# Redesigning a minibinder against a Rhodobacterales Y2126 family protein

Target, a putative Y2126 family protein (possibly a single domain of it): MKFLVTTMFAFFGTTAAVQACPTFSMTGVEQYNATGQQLYSPQRYSVVAGGDNYIFNCSQVRPLTDTGPGYFASQPDFSFFLSGMGPYSLHITVTGLCDSAVLINTGAANWYYDDDDYNDGSGGAQITLNNPSNGRIDIWAGTYEPGYCDAVLTLETF

Starting binder, 65 residues: VSYSDEEIERLFARFYEELGSPKQALRALLRYLAPPDDLELREQASRVAQEYLARKKKEKEEAAQ

Computed backbone of the complex, before any changes:
């Protein structure tokens, strides 16, 4: 009687990430629910700005704003699940002791970018959404130059 | 509480080995070591982490020759 030993070969597909650009298919490292009313008082979140992806190498990231240089992670730093946004505009600001940048996705092909050449820690990269939608928004904190930077994300409605 | 640069580097190296991402390792280091308002410690930690990463990149480039 032959014992057929079935050796299960687990073929681990190597998911060696080829230059993985910013993507909204991943949920942010930190996730928050927020209302337009709650954000009327500014909300601040610590974040490390930067990442391995140079935005100009990312053909699918085409901001509706002007695009400048920046290094961002593939995974968003934050996903916010927004509600009650109708009465408000939204300011999204990244400040730090480095030249910071901010990238957001508000759904599918809706990318927004800003940087700030003002590197004194008082200014920052800021995106203004005059008519923010309810739903998920993904936020990346980036750097103008390669490296990582202790930074602060500020969300505030007006 | 104060930390030496050597203590911070050892902690960062452990986070970097465990997490595989310099970004997430620095995030973990800052959350472990420092309250948000301790700017001096946060700056120290960030500097030590960046210096470690620069050395590791240089060592890796030299080993590849």
């Amino acid at each position: 009687m032959k014992f057929l030993v079935t050796t299960m070969f687990a073929f681990f597909g190597t998911t060696a990430a080829v230059q993985a650009c910013p993507t909204f298919s991943m949920t942010g490292v930190e996730q928050y629910n927020a209302t337009g009313q709650q954000l009327y008082s500014p909300q601040r979140y610590s974040v490390v700005a930067g990442g391995d992806n140079y935005i100009f190498n990312c053909s699918q990231v085409r901001p509706l704003t002007d695009t400048g240089p920046g290094y961002f992670a593939s995974q968003p730093d934050f996903s916010f699940f927004l509600s009650g946004m109708g009465p408000y505009s939204l300011h999204i600001t990244v400040t730090g002791l480095c030249d910071s940048a901010v990238l957001i996705n508000t759904g599918a092909a809706n990318w927004y970018y800003d940087d700030d050449d003002y590197n004194d820690g008082s200014g920052g990269a800021q995106i203004t959404l005059n008519n923010p939608s309810n739903g998920r928004i993904d936020i990346w904190a980036g750097t103008y130059e390669p490296g990582y930077c202790d930074a602060v994300l500020t969300l505030e409605t007006f | 509480v104060s930390y030496s640069d050597e203590e911070i580097e050892r902690l960062f190296a452990r986070f970097y080995e465990e997490l595989g991402s310099p970004k997430q390792a620095l995030r973990a280091l800052l959350r472990y070591l420092a309250p948000p308002d301790d700017l001096e410690l946060r700056e120290q930690a960030s500097r030590v982490a960046q210096e470690y990463l620069a050395r590791k990149k240089k060592e890796k480039e030299e080993a590849a020759q």

The binder used its second and third helices to cover a patch of target strands and loops. The strands supplied V48 and the acidic E30, D77 and D150, while the loops supplied V29, G50, A73, L97 and Y148.

Every structure and effect here was computed by comparing predicted interfaces, and none was measured. Each trial was built on the baseline, meaning the best design up to that point.

## Trial 1: K23L, L30Y, Q50D, L53A

Binder K23 formed a salt bridge with target D77, hydrogen-bonded to the backbone of V48 and G50, and lay against V48, A73 and Y148. Binder L30 touched D150, while Q50 and L53 met Y148.

On a quick pass, these changes seemed to hurt predicted binding badly. No reliable pose emerged. Leucine cannot make lysine's polar bonds, but any of the changes could have contributed.

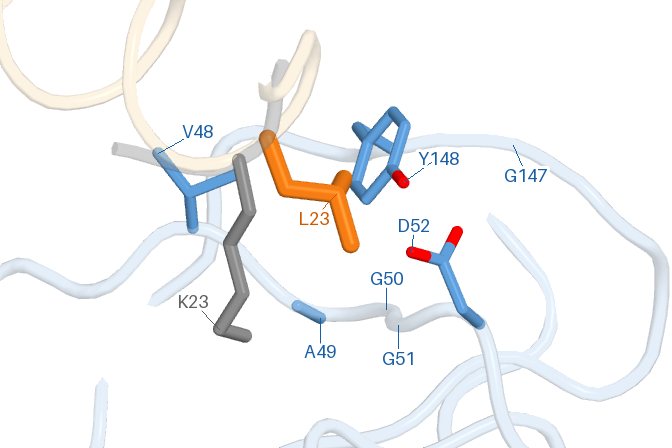
K23L overlaid on the earlier pose near target V48, G50 and Y148, with the old side chain gray, the new one orange and target residues blue. Each close-up shows one of several predicted models, with close polar atoms joined by dashes; the description keeps to bonds found in a majority of the models.

## Trial 2: L26Y, P36Q, Q50W

Binder L26 rested on target V48, P36 grazed target S46, and Q50 hydrogen-bonded to the Y148 backbone.

With these changes engineered in, the target was predicted to find the binder a far looser partner. The docking became uncertain, perhaps because the bulky aromatics crowded the surface around V48 and Y148.

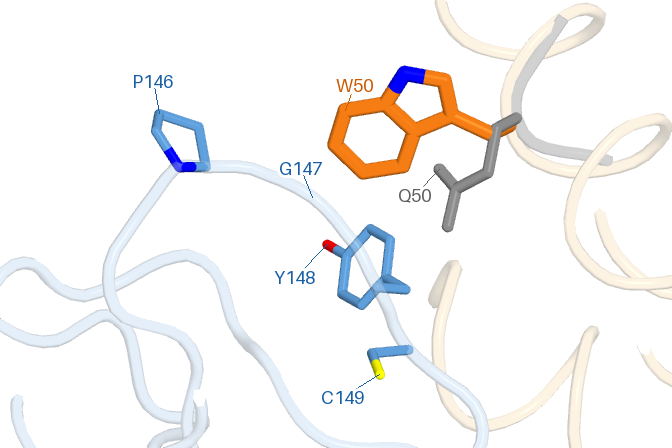
Q50W overlaid on the earlier pose beside target G147, Y148 and C149.

## Trial 3: Q50N

This change shortened binder Q50, the hydrogen-bond partner of the target's Y148 backbone, by one methylene.

Carrying Q50N, the binder formed a stronger predicted interaction, and it became the baseline. N50 kept the bond, while binder L26 gained packing on Y148 and R42 on D150. The shorter amide may have let the helices settle closer.

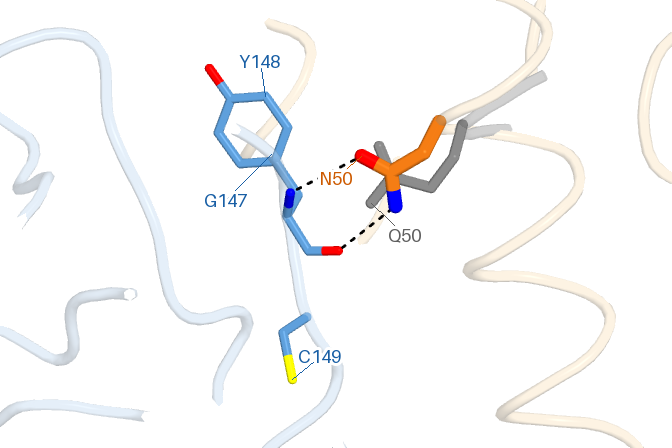
Q50N beside target G147, Y148 and C149.

## Trial 4: K23D, L26F, R27I

Binder K23 paired with target D77, L26 lay on V48 and Y148, and R27 formed a salt bridge with E30.

Given these changes, the binder was expected to bind much worse, and it could not be placed with confidence. An aspartate facing D77 was a plausible culprit, though it was not isolated here.

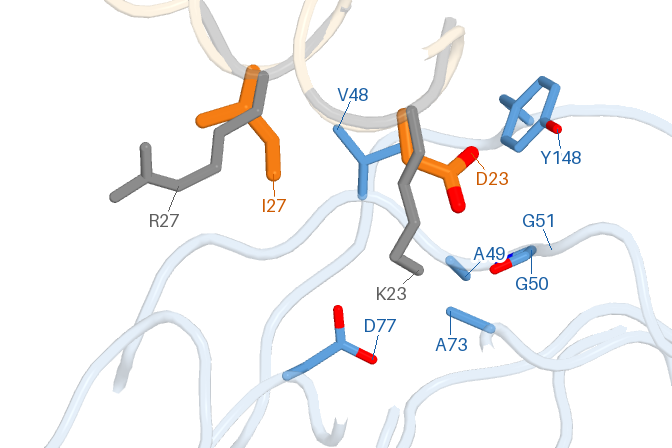
K23D and R27I overlaid on the earlier pose near target V48, G50 and D77.

## Trial 5: K58A

Binder K58, in helix 3, had no lasting contact with the target.

At first look, K58A seemed neutral for predicted binding, so the baseline stayed. A58 made no steady contact either, which fit a position outside the interface. Binder R27 stopped packing on target E30, at no apparent cost.

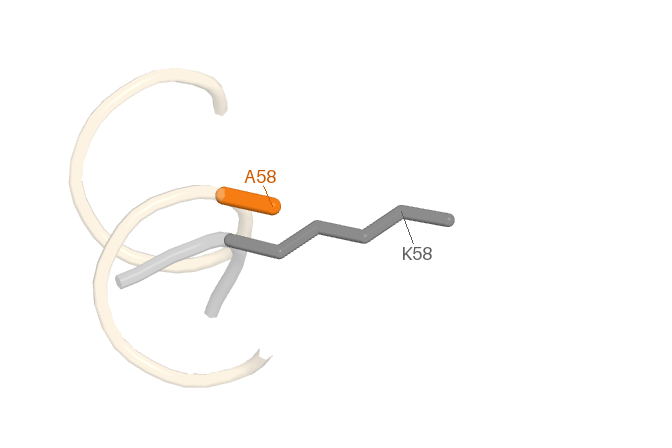
K58A, with no target residue close enough to draw.

## Trial 6: L11I, R27L, P36N, S46T

Binder R27 was paired with target E30, and binder S46 brushed D150. L11 and P36 had no steady target partners.

The modelled target found this variant a tighter partner, making it the new baseline. L27 gave up the salt bridge and packed on V48, T46 lightly touched target residues 148 to 150, and K23 gained a hydrogen bond to the A141 backbone. I11 and N36 stayed clear. Hydrophobic cover for V48 may have outweighed an exposed ion pair, but the credit belonged to the whole set.

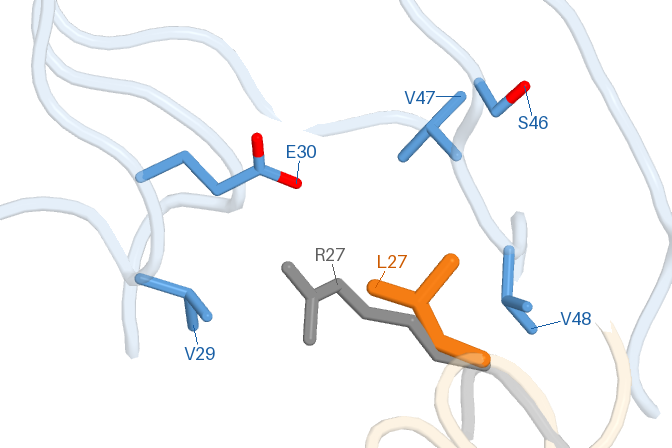
R27L near target E30, S46 and V48.

## Trial 7: K23P, L27V, L39V

Binder K23 bonded to target D77 and nearby backbone, L27 covered V48, and L39 just reached L97.

With these changes, the computed interaction was far weaker than the baseline's, and no dependable pose remained. Proline removed the amine and may have distorted helix 2, while both valines offered less reach.

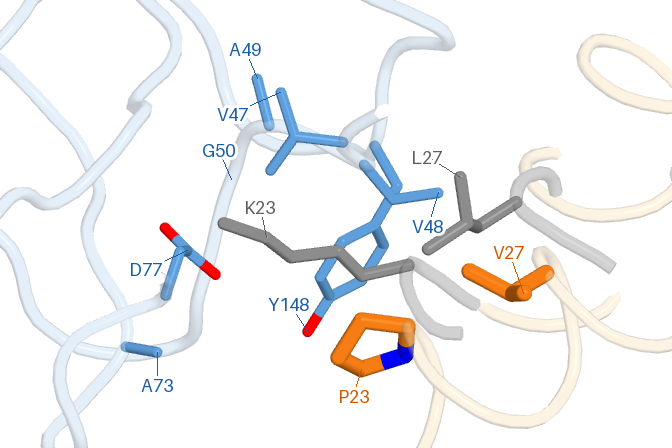
K23P and L27V near target V48, G50 and D77.

## Trial 8: F12I, R31E, A34S

Binder R31 formed a salt bridge with target E30. Neither F12 nor A34 made steady contact.

Given this set, the binder was predicted to bind better, and it took over as baseline. E31 only skimmed target S46, and I12 and S34 stayed off the target. Further away, binder K57 gained a salt bridge with D52. Pairing with E30 again looked dispensable, but the contacts did not reveal which change helped.

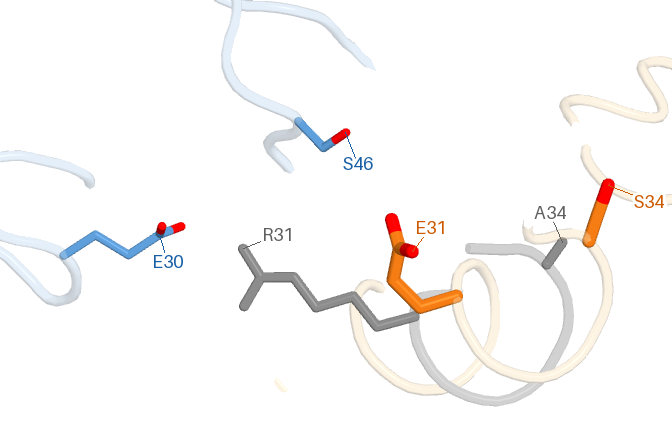
R31E and A34S near target E30 and S46.

## Trial 9: K23R

Binder K23 bridged to target D77, hydrogen-bonded to the V48 and G50 backbone, and packed against those residues and Y148.

This conservative swap appeared to hurt predicted binding severely. R23 kept the salt bridge and packed on V48, A73 and Y148, but lost the backbone hydrogen bonds. Charge alone was apparently insufficient: lysine's compact amine probably fit among the backbone carbonyls in a way that the broad, flat guanidinium could not.

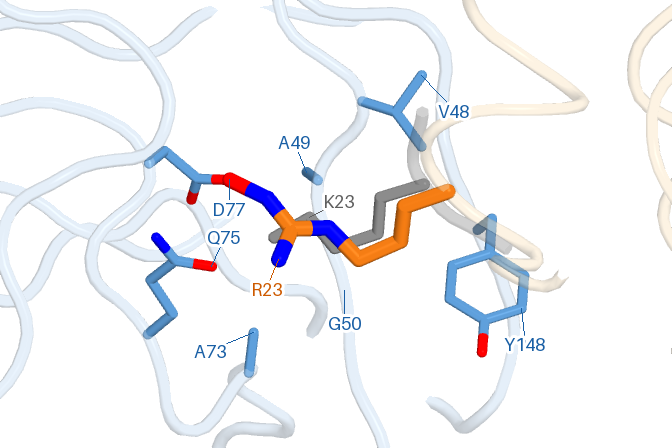
K23R among target V48, G50, A73, D77 and Y148.

## Trial 10: K23M, Q24R, L30V, L53A

Alongside K23 and its bonds to target D77 and the backbone, binder Q24 touched V29, L30 touched D150, and L53 touched Y148.

The target was predicted to find this variant a much looser partner, and its placement was unreliable. Methionine resembles lysine's stem but lacks the amine. Trimming both leucines may have cost packing too.

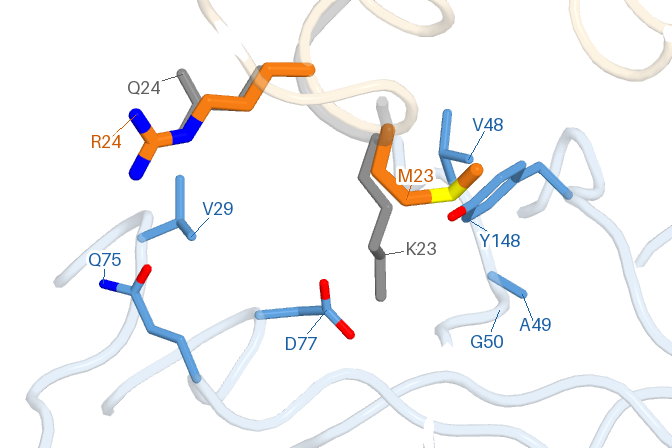
K23M and Q24R overlaid on the earlier pose near target V29, V48 and D77.

## Trial 11: P22K, L27Y, L30K, E43G

Binder P22 sat against target Y148, L27 against S46 and V48, L30 against D150, and E43 against L97.

Carrying these changes, the binder formed a far weaker predicted interaction, with no trustworthy pose. Even with K23 intact, disturbing the surrounding packing and putting glycine into helix 3 may have been too much.

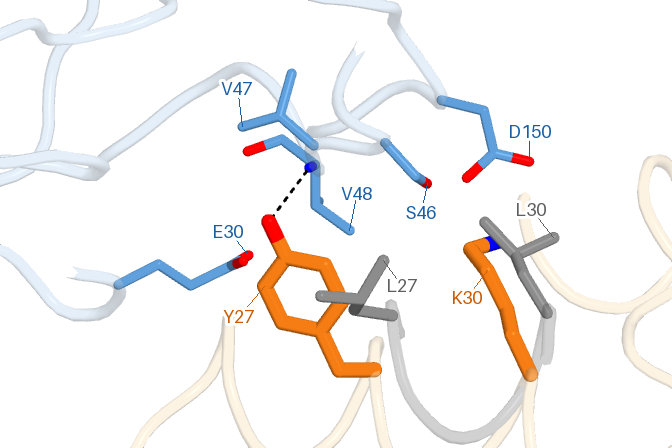
L27Y and L30K near target S46, V48 and D150.

## Trial 12: K23D

This change reversed the charge of binder K23, the partner of target D77 and the V48 and G50 backbone.

Given K23D alone, the binder was expected to bind far worse. The model settled on no convincing pose. Aspartate is short, cannot donate hydrogen bonds to carbonyls when charged, and would likely repel D77. This change by itself could have accounted for trial 4.

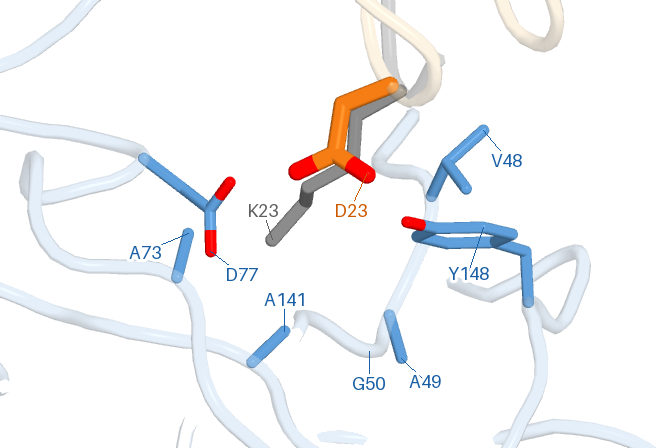
K23D overlaid on the earlier pose near target V48, G50 and D77.

## Trial 13: K23N, L27H, E31Q, L39M

Binder K23 held target D77, L27 lay over S46 and V48, E31 grazed S46, and L39 packed on L97.

On a quick pass, the set seemed very damaging to predicted binding, leaving the pose unresolved. Asparagine lacked lysine's length and charge, and histidine probably suited V48 less well than leucine.

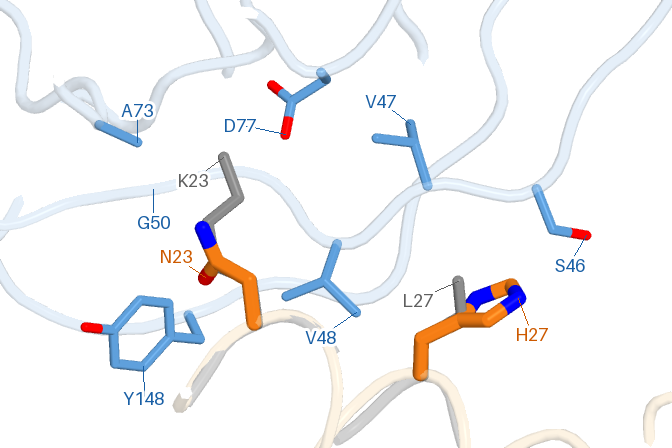
K23N and L27H overlaid on the earlier pose near target S46, V48 and D77.

## Trial 14: L27D, T46M, K57R

Binder L27 covered target S46 and V48, T46 brushed Y148 and D150, and K57 paired with D52.

With these engineered in, the modelled target found a far looser partner, and no firm pose was obtained. A carboxylate against hydrophobic V48 was one likely problem, and methionine may have been too large for position 46.

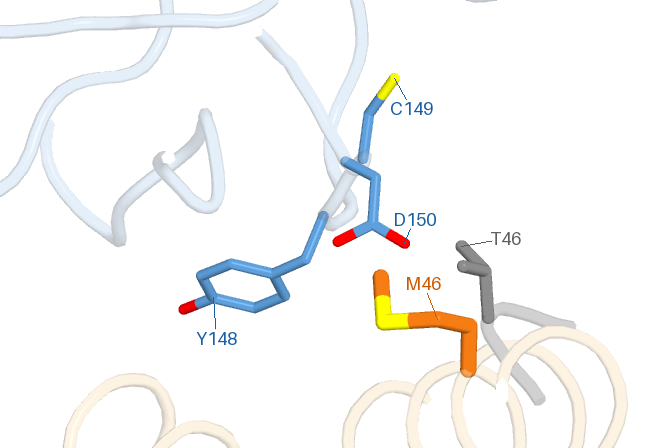
T46M beside target Y148, C149 and D150.

## Trial 15: K23H, Q24E, L33M, S34K

Binder K23 reached target D77 and the adjacent backbone, and Q24 leaned on V29. L33 and S34 had no steady contacts.

The variant's computed interaction was much weaker than the baseline's, and its docking was doubtful. A shorter, mostly neutral histidine probably could not replace the lysine, though the other changes were not tested separately.

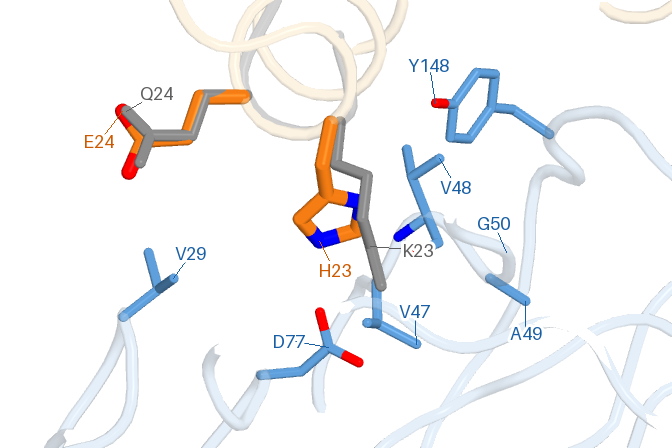
K23H and Q24E overlaid on the earlier pose near target V29, V48 and D77.

## Trial 16: K23N, L39Y, R42E

Binder K23 and R42 formed salt bridges with target D77 and D150 respectively, and L39 rested on L97.

Given these changes, the binder was predicted to bind far worse and had no credible pose. Removing both positive charges, and adding a negative one near D150, likely mismatched this acidic surface.

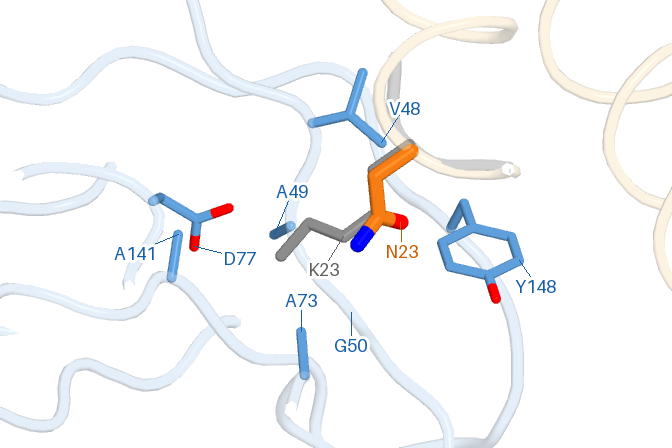
K23N overlaid on the earlier pose near target V48, G50 and D77.

## Trial 17: E31T, R42H, E43M, T46H

Binder R42 paired with target D150, and E43 packed on L97. E31 lightly touched target S46, as T46 did Y148 and D150.

At first look, these changes hurt predicted binding sharply. H42 touched L97 and hydrogen-bonded to D150, while H46 packed on L97 and C149 and bonded to the Y148 and D150 backbone. T31 and M43 made no steady contact, Q24 left V29, and L27 left target S46. The new bonds apparently did not repay the lost salt bridge and packing.

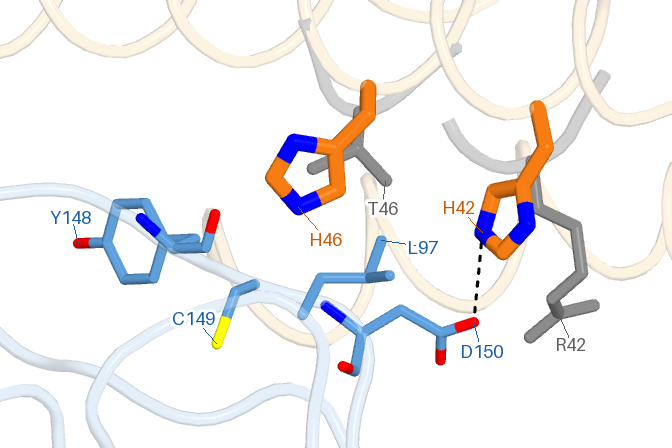
T46H and R42H near target L97, Y148, C149 and D150.

## Trial 18: P22M, L30K, L39W

Binder P22, L30 and L39 packed on target Y148, D150 and L97 respectively.

The target was predicted to find this variant a much looser partner. The pose shifted: M22 still met Y148, K30 touched V48 and bridged to D150, and T46 engaged Y148 and D150. However, W39 lost L97, K23 no longer packed on V48 or G50, and Q24 left V29. The extra salt bridge may have come at the price of K23's fit.

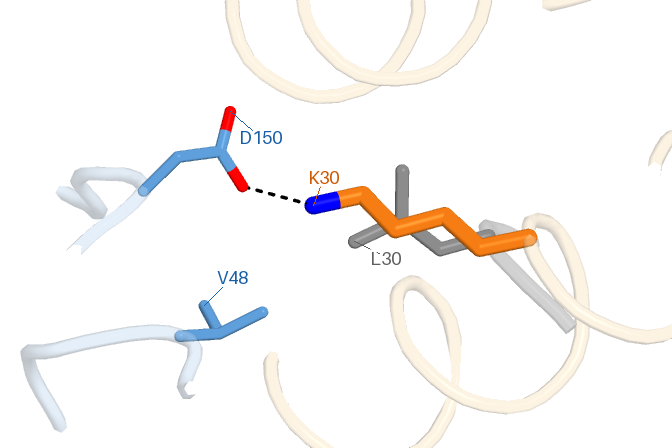
L30K near target V48 and D150, with the old binder laid onto the new pose.

## Trial 19: K23Q, L26M, L27M, E31K

Binder K23 bonded to target D77 and the backbone, L26 and L27 shared V48, and E31 grazed target S46.

Carrying these changes, the binder formed a far weaker modelled interaction. Q23 kept the backbone hydrogen bonds, but met D77 with only a neutral hydrogen bond and stopped packing on V48 and G50. Both methionines still covered V48, K31 made no steady contact, and R42 picked up L97 as E43 lost it. Q24 also left V29. The missing charge at position 23 was a plausible cause, though not an isolated one.

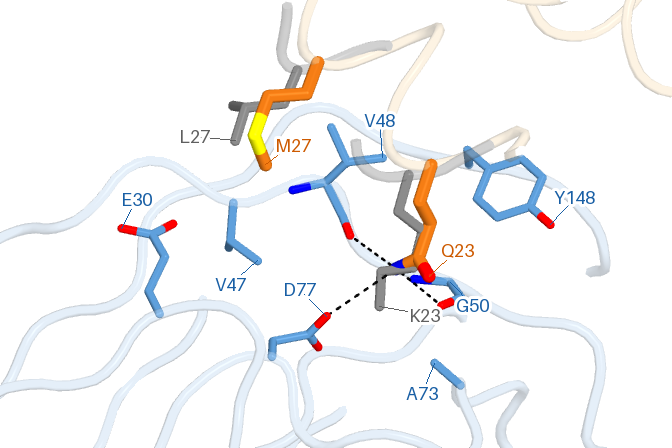
K23Q and L27M near target V47, V48, G50 and D77.

## What the predictions favor for this target

The best design came from trial 8 and also carried the changes from trials 3 and 6: VSYSDEEIERIIARFYEELGSPKQALLALLEYLSPNDDLELREQATRVANEYLARKKKEKEEAAQ

Its interface was predicted with confidence, and its computed binding was far better than that of the starting design.

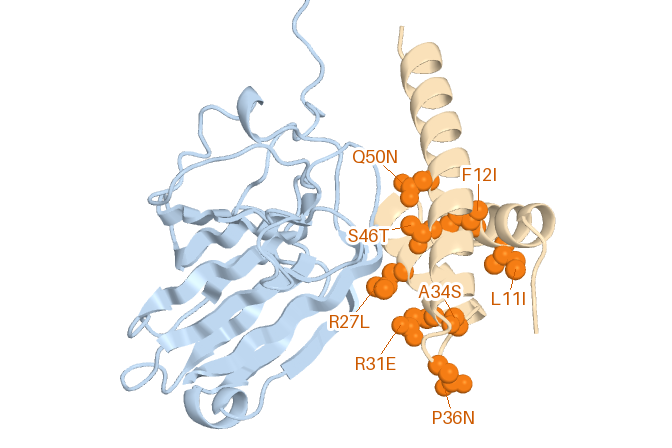
The final complex, with the target pale blue, the binder pale orange and the side chains that differ from the start as orange spheres.

Above all, the predictions favored lysine at binder position 23, where it both paired with target D77 and hydrogen-bonded to the V48 and G50 backbone. Every variant that replaced it fared far worse, including arginine and aspartate tested alone.

Around that anchor, the favored design had leucines at 26 and 27 over target V48, with P22, L26 and L53 against Y148. At 50, asparagine beat glutamine as the partner for the Y148 backbone. Binder R42 and K57 supplied positive charge for D150 and D52, while Q24 covered V29, L30 met D150, and L39 and E43 met L97. Most of these supporting positions were only changed in groups, so their individual importance remained uncertain.

Salt bridges to target E30 and the lysine at binder position 58 appeared expendable. The predictions argued against acidic residues facing D77, V48 or D150, bulky aromatics in the packed positions, and new contacts that unseat K23.